# Editing a minibinder against TsaE

The target, tRNA threonylcarbamoyladenosine biosynthesis protein TsaE: MFTVISHSPEETWELAKRLAPMLSRGDVINLCGDLGAGKTVFAKGLADGLGIDEPVTSPTFTIVKEYQGNPPFYHFDVYRLSSPDELEELGADEYFYGDGVTVIEWGDKVEELLPDIRLEIKMIRLVDDDFRRLEVLPYGNEWERKVKEWLVAGS

The starting binder, 81 residues long: MKKKIKFGDLSAELEEYSEDNGIDVTITDIEDGEILINAYFYKADKFLIVYEILEDVEYDEELDKLFVQIVKKVEEELEKQ

Folding the sequences together gives this model.
Amino acid sequence: MFTVISHSPEETWELAKRLAPMLSRGDVINLCGDLGAGKTVFAKGLADGLGIDEPVTSPTFTIVKEYQGNPPFYHFDVYRLSSPDELEELGADEYFYGDGVTVIEWGDKVEELLPDIRLEIKMIRLVDDDFRRLEVLPYGNEWERKVKEWLVAGS
Amino acid sequence: MKKKIKFGDLSAELEEYSEDNGIDVTITDIEDGEILINAYFYKADKFLIVYEILEDVEYDEELDKLFVQIVKKVEEELEKQ
């Protein structure tokens, strides 16, 4: 299992941006971790690396926000959902199995609805206020290859 | 180099080889000698990467505090190169 140590929000953002060139249409990334762990900062770095020009903010109240791009970028925050059924009613499958890159904050709350083939990142606050431990969990052979390119093969 | 860090009920051994760009870290429970973490720490560009061999380790407060000390020590040693 790969883990990345981030010392600041800027490092978290840069790490996510470094992943973006490896992303393909239909890729799903699940961001887990407590409030303030850096999930939204990571999502912003992904969006910037994908060339999204507009401000990216967590859709905590609207659940999903779509950003125009090539590929399109889909940003979910499922923190406020009462059950996975609400996500199904929104037609989440059209995003998860669609033509864009999807990033989900708090997706552990709806794990049974997530694609089996995905990247999962668990973000853990360390005792140092700015330090984060990002546990990188690839599901599927293609994600294992992408993670090695991202974290082992160098830039 | 070879370093040992002890914190509460845990012990960590840090080992660097002259031909290697990283540091091997083993964390054990002092009481029973159980290996909790076996990991390789290295730099990819400016990022500190940890490759953990053991997958089912749950971080409690004691392990978390020791881990931060290890991170700081590893970064100190890797910057000397």

The binder's fifth strand pairs with the target's N-terminal strand, backbone to backbone at T3 and I5. On one side, the binder's first helix lies against target H7, L126, V127, D128 and F131. On the other, the binder reaches target L15, R18 and L151.

Every structure and outcome here is computed, not measured. Each mutant is built from the best design so far, the reference, and compared with it.

## Y42K/K65N

Problem: Binder Y42 hydrogen-bonds to the backbone of target L151, and binder K65 rests on target V127. Does Y42K/K65N affect predicted binding?

Solution: It seems to: predicted binding improves. K42 keeps the hydrogen bond and also reaches target S155, while N65 still touches V127. A flexible lysine may suit the target's C-terminal end, but neither edit is tested alone. Both are carried forward.

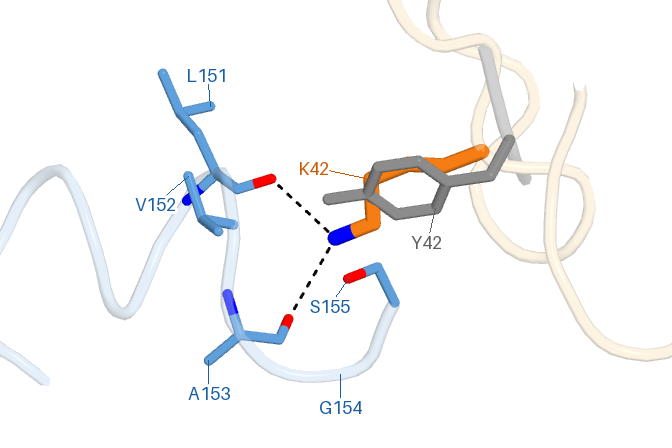
Y42K near target L151 and S155, with the old side chain gray, the new one orange and target residues blue. These views use one predicted model apiece and draw its polar contacts as dashes; a bond that most other predictions lack is treated as absent in the text.

## E58V

Problem: Binder E58, in a loop, has no lasting contact with the target. Is E58V predicted to outperform the reference?

Solution: No, it is predicted to underperform badly. V58 makes no lasting contact either, but its neighbor Y59 leaves target T3, and binder K42 loses its bond to target L151. A branched, nonpolar side chain may reshape the loop, though the contacts establish no cause.

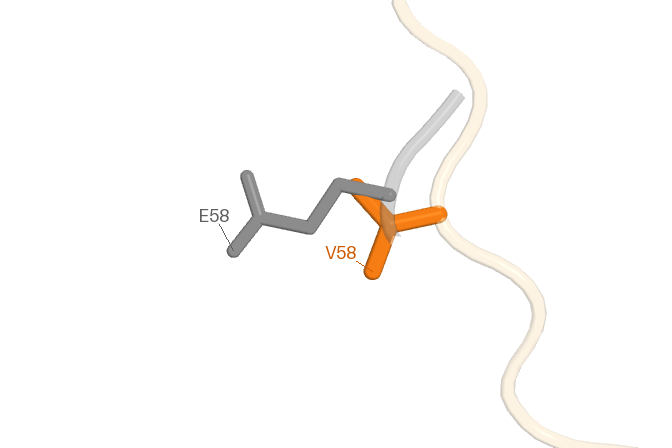
E58V, with no target residue near enough to draw.

## L48F/K72D

Problem: Binder L48 pairs its backbone with target I5 and leans on that residue. Binder K72 forms a salt bridge with target D128 and lies against F131. Does L48F/K72D bind more tightly in the model?

Solution: No, predicted binding is far weaker, and no reliable complex emerges. Phenylalanine may crowd I5, and aspartate would face a like charge at D128. Either could be responsible.

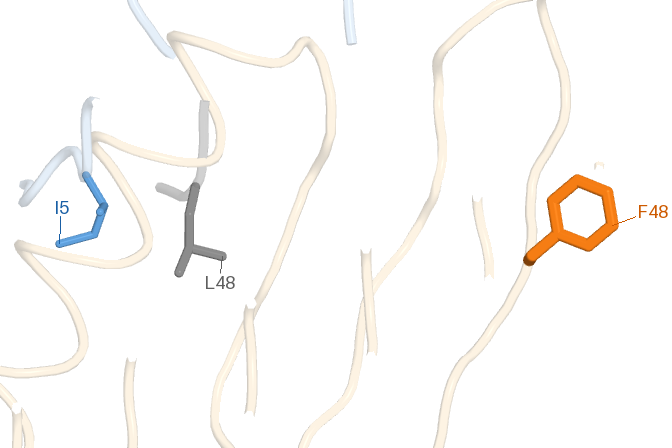
L48F beside target I5.

## V68I

Problem: Binder V68, on the first helix, sits against target L126, D128 and F131. Would V68I be expected to raise or lower binding?

Solution: Raise it, most likely. I68 touches the same residues, although binder N65 loses touch with target V127. The extra carbon probably fills this largely nonpolar patch better. This mutant becomes the reference.

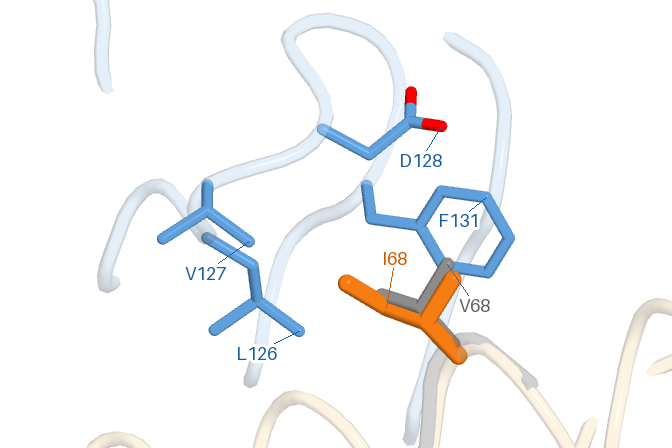
V68I among target L126, D128 and F131.

## E75H

Problem: Binder E75 lies against target H7 and hydrogen-bonds to it, but is also near the like charge of target E11. What is the predicted consequence of E75H?

Solution: Decline. The drop is large, and the model cannot place the binder with confidence. Glutamate's bond to H7 apparently matters more than any repulsion from E11.

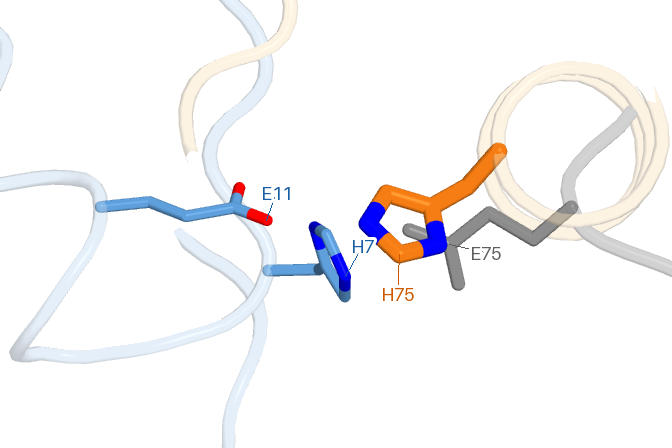
E75H near target H7 and E11.

## I68P

Problem: Binder I68 covers target L126, D128 and F131. Does I68P change predicted binding?

Solution: It seems to: predicted binding weakens sharply, leaving no dependable pose. Proline lacks the backbone NH that a helix needs and has less reach than isoleucine, so both the helix and its packing probably suffer.

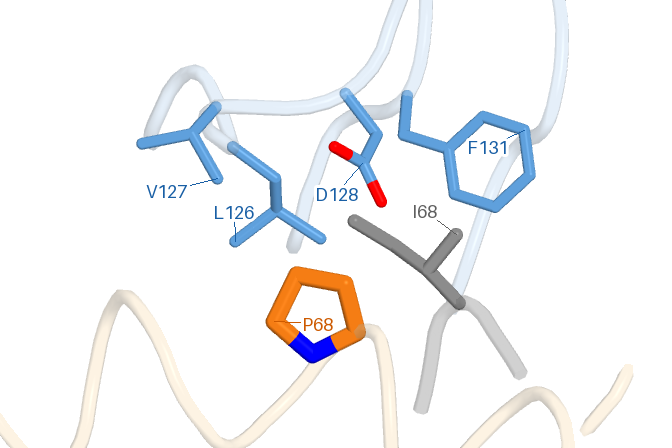
I68P facing target L126, D128 and F131.

## V71H

Problem: Binder V71 nestles against target H7 and F131. Is it fair to say that V71H beats the reference in the model?

Solution: No, it is predicted to do much worse, and its placement is uncertain. A larger, polar ring probably fits poorly where a compact valine meets the target's own rings.

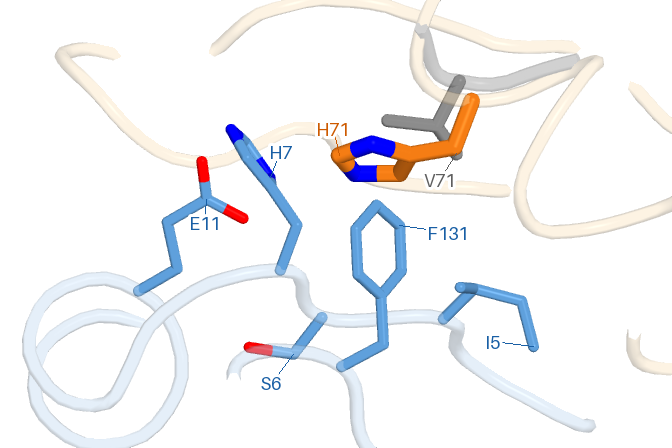
V71H near target H7 and F131.

## K42H/Y59D

Problem: Binder K42 bonds to the backbone of target L151 and touches S155. Binder Y59 hydrogen-bonds to target T3 and lies across T3, R133 and E135. Is K42H/Y59D predicted to bind more tightly?

Solution: No, computed binding is much weaker. H42 only grazes target R18, and D59 holds no lasting contact. Both positions give up their hydrogen bonds, plausibly for lack of reach, so the blame cannot be assigned to one.

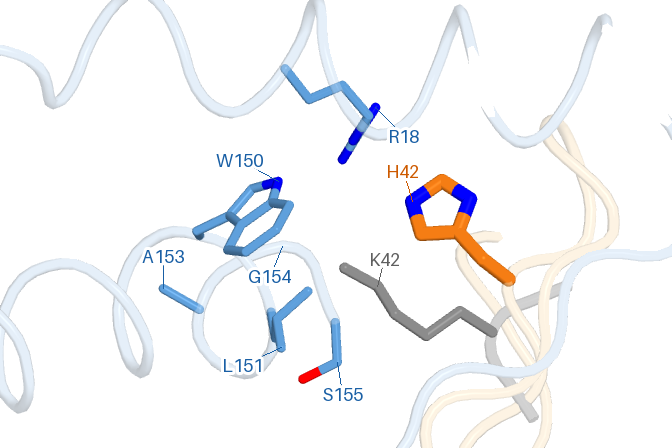
K42H near target R18, L151 and S155.

## F47P

Problem: Binder F47, in the pairing strand, contacts target V4, E11 and L15. Should we expect F47P to raise or lower binding?

Solution: Lower it, most likely, and by a lot. The model finds no convincing complex. Proline probably distorts the strand just before binder L48 pairs with target I5, and it offers less nonpolar surface to V4 and L15.

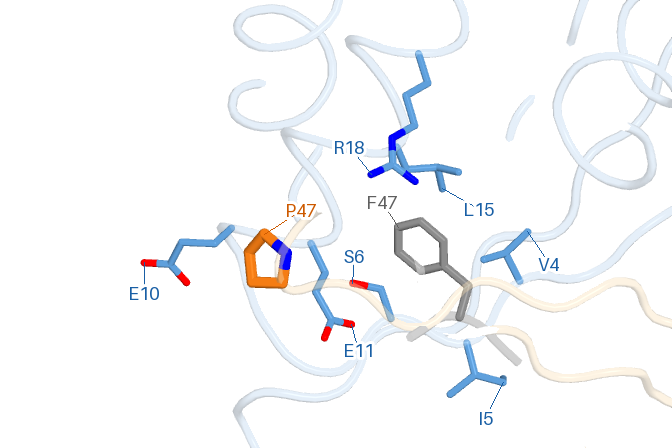
F47P near target V4, E11 and L15.

## V50G

Problem: Binder V50 rests on target T3, and their backbones are hydrogen-bonded. Which word describes the predicted effect of V50G?

Solution: Decline, and a steep one, with no trustworthy pose. Glycine can still make backbone bonds, but it has no side chain to pack and favors a strand much less than valine does. The pairing probably loosens.

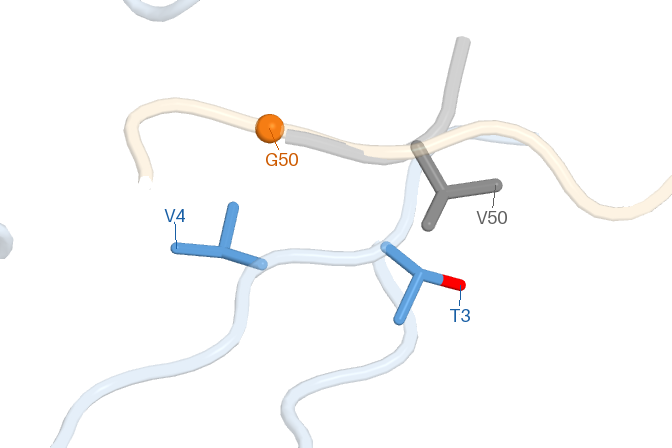
V50G beside target T3 and V4.

## Y59N

Problem: Binder Y59 spans target T3, R133 and E135, with a hydrogen bond to T3. Does Y59N make a difference to predicted binding?

Solution: It seems to: predicted binding falls greatly, and the binder has no well-defined position. Changing this residue alone is enough. Like aspartate earlier, asparagine is probably too short to replace a broad ring tipped with a hydroxyl.

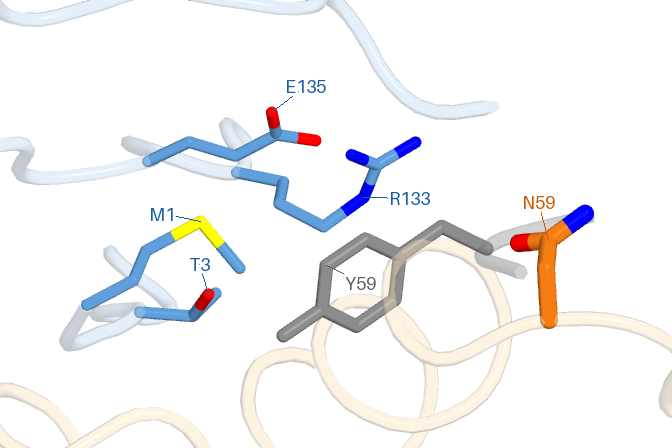
Y59N near target T3, R133 and E135.

## N21Q/D45N

Problem: Binder N21 has no regular partner on the target, while binder D45 lies against target R18 in a salt bridge. Does the model put N21Q/D45N ahead of the reference?

Solution: No, it is predicted to fall far behind. Q21 also lacks a partner, and N45 touches target G154 instead of R18. Binder K42 and Y59 lose their hydrogen bonds to the target too. The missing charge is the natural suspect, though D45N is not isolated.

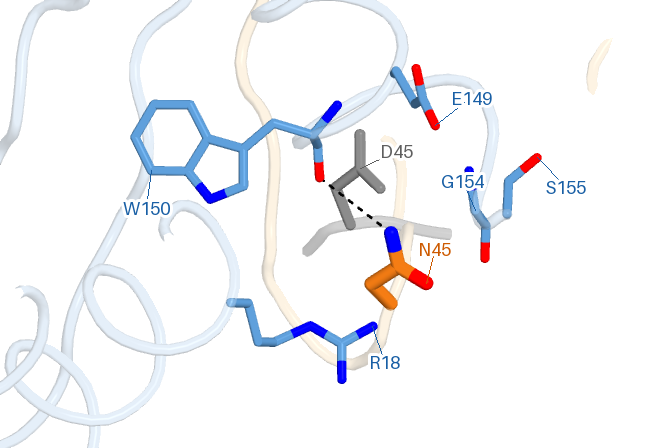
D45N near target R18 and G154.

## I49V

Problem: Binder I49, in the pairing strand, reaches target L151. Is binding expected to be tighter with I49V?

Solution: No, it is expected to be far weaker. V49 merely brushes target F2, T3, V4 and L151. Binder K42 and Y59 again lose their hydrogen bonds, and a new salt bridge from binder K46 to target E14 does not compensate. One carbon fewer seems to leave this nonpolar space underfilled.

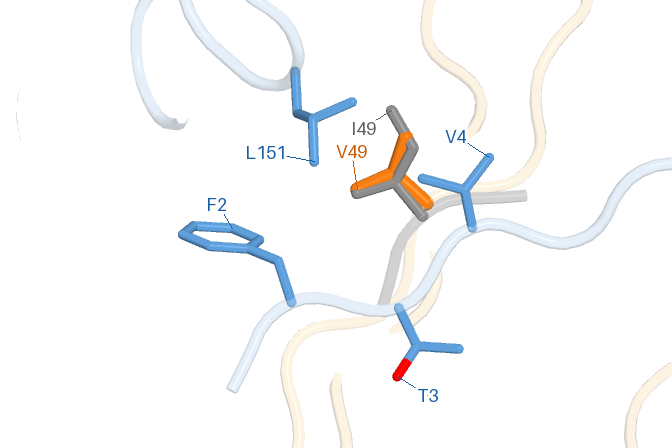
I49V among target F2, T3, V4 and L151.

## D45Q/I68V

Problem: Binder D45 pairs with the charge of target R18, and binder I68 meets target L126, D128 and F131. Which way would D45Q/I68V move predicted binding?

Solution: Down, most likely, and a long way. Q45 hydrogen-bonds to R18 and touches target G154, but the salt bridge is gone. V68 keeps L126 and F131 while losing D128. The earlier gap between valine and isoleucine was smaller, which suggests that D45Q adds to the loss.

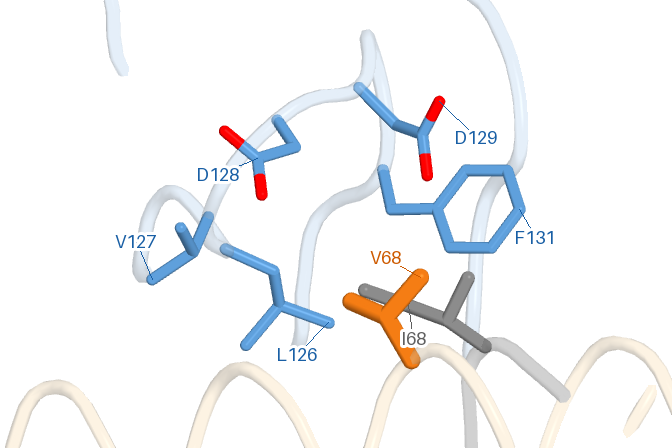
I68V facing target L126, D128 and F131.

## V50Y

Problem: Binder V50 meets target T3 through both backbone and side chain. What verdict sums up V50Y's predicted effect?

Solution: Decline. It is severe, and the model settles on no clear arrangement. Tyrosine is at home in strands, so bulk is the likelier trouble. Taken with glycine, this suggests that the position needs a side chain of moderate size.

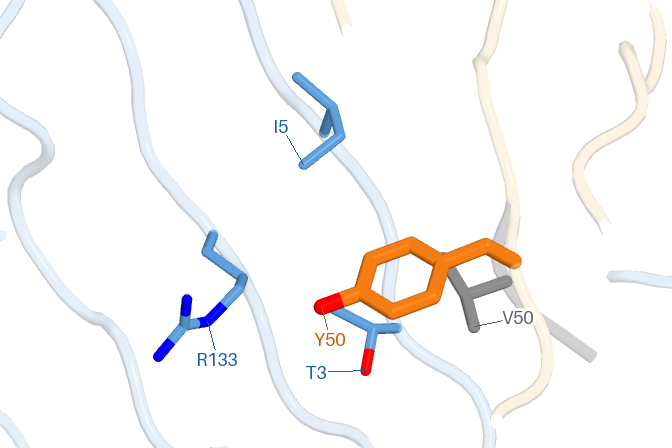
V50Y near target T3, I5 and R133.

## F47L

Problem: Binder F47 sets its ring against target V4, E11 and L15. Does F47L alter predicted binding?

Solution: It seems to: predicted binding improves. L47 keeps V4 and L15 and trades E11 for S6, while binder E61 eases away from target V127. Leucine may fit more comfortably between the target's strand and helix, and unlike proline it preserves a normal backbone. The edit joins the reference.

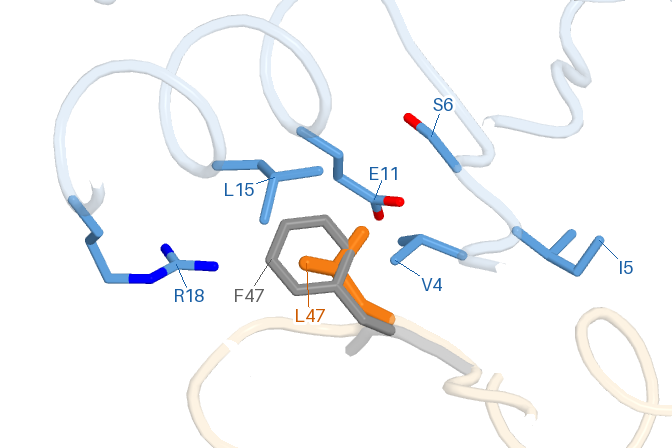
F47L among target V4, S6, E11 and L15.

## D45S/K72R

Problem: Binder D45 and K72 form salt bridges with target R18 and D128 respectively, and K72 also touches target F131. Is D45S/K72R predicted to surpass the reference?

Solution: No, its predicted binding is far poorer. S45 scarcely reaches target E11 and R18. R72 keeps the salt bridge but leaves F131, and binder I68 loses D128. Losing the charge at 45 fits the earlier results, but arginine's looser packing could also contribute.

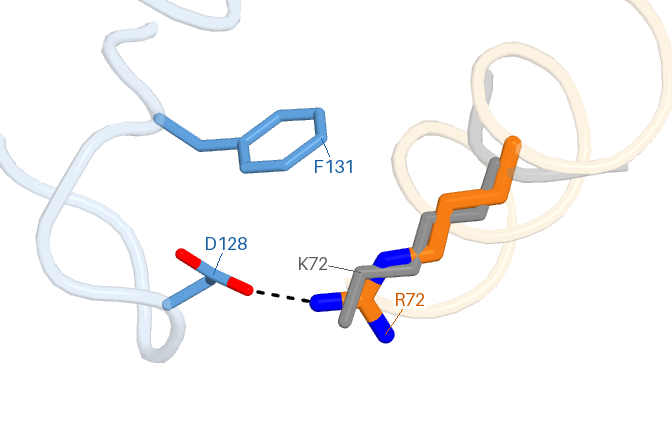
K72R beside target D128 and F131.

## K2R/E61D

Problem: Binder K2 makes no sustained contact with the target, and binder E61 only skims target V127. Does K2R/E61D tighten predicted binding?

Solution: No, predicted binding is essentially unchanged. Neither R2 nor D61 engages the target steadily. Both edits preserve charge outside the main interface, which probably explains the indifference. The reference stays as it is.

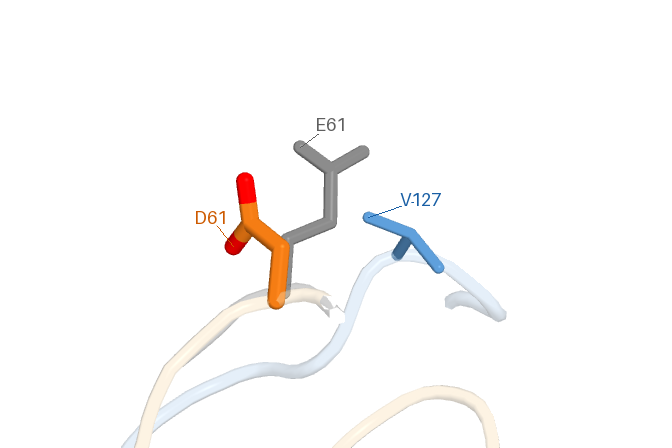
E61D near target V127.

## The resulting design

The best design carries Y42K/F47L/K65N/V68I: MKKKIKFGDLSAELEEYSEDNGIDVTITDIEDGEILINAYFKKADKLLIVYEILEDVEYDEELDNLFIQIVKKVEEELEKQ

It is predicted to bind far better than the start, and its interface is modelled with confidence.

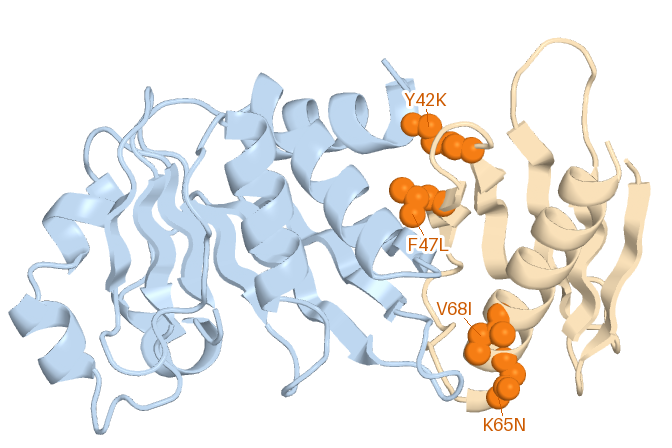
The final complex, with the target pale blue, the binder pale orange and the side chains that differ from the start as orange spheres.

## What TsaE wants from a binder

The predictions favor an intact strand whose L48 and V50 pair with target I5 and T3. Its nonpolar side chains need the proper size: leucine at binder 47 against target V4 and L15, isoleucine at 49 against L151, and valine at 50. In the following loop, they favor tyrosine at 59, spanning target T3, R133 and E135.

Along the binder's helix, they favor isoleucine at 68 over target L126 and F131, compact valine at 71 against H7 and F131, and glutamate at 75 bonded to H7. Binder F67 on target I5 and the salt bridge from binder D64 to target R133 are present but untested.

Salt bridges from binder D45 to target R18 and from binder K72 to target D128 look worth keeping, although every mutant that changes them carries a second edit. K42 and N65 are favored only as a pair, and neither holds a steady contact in the final model.

The predictions argue against proline in the pairing strand or helix, glycine or a large ring at 50, histidine at 71 or 75, and shorter side chains at 49 or 59. Even a position without target contacts can matter, as binder E58 shows.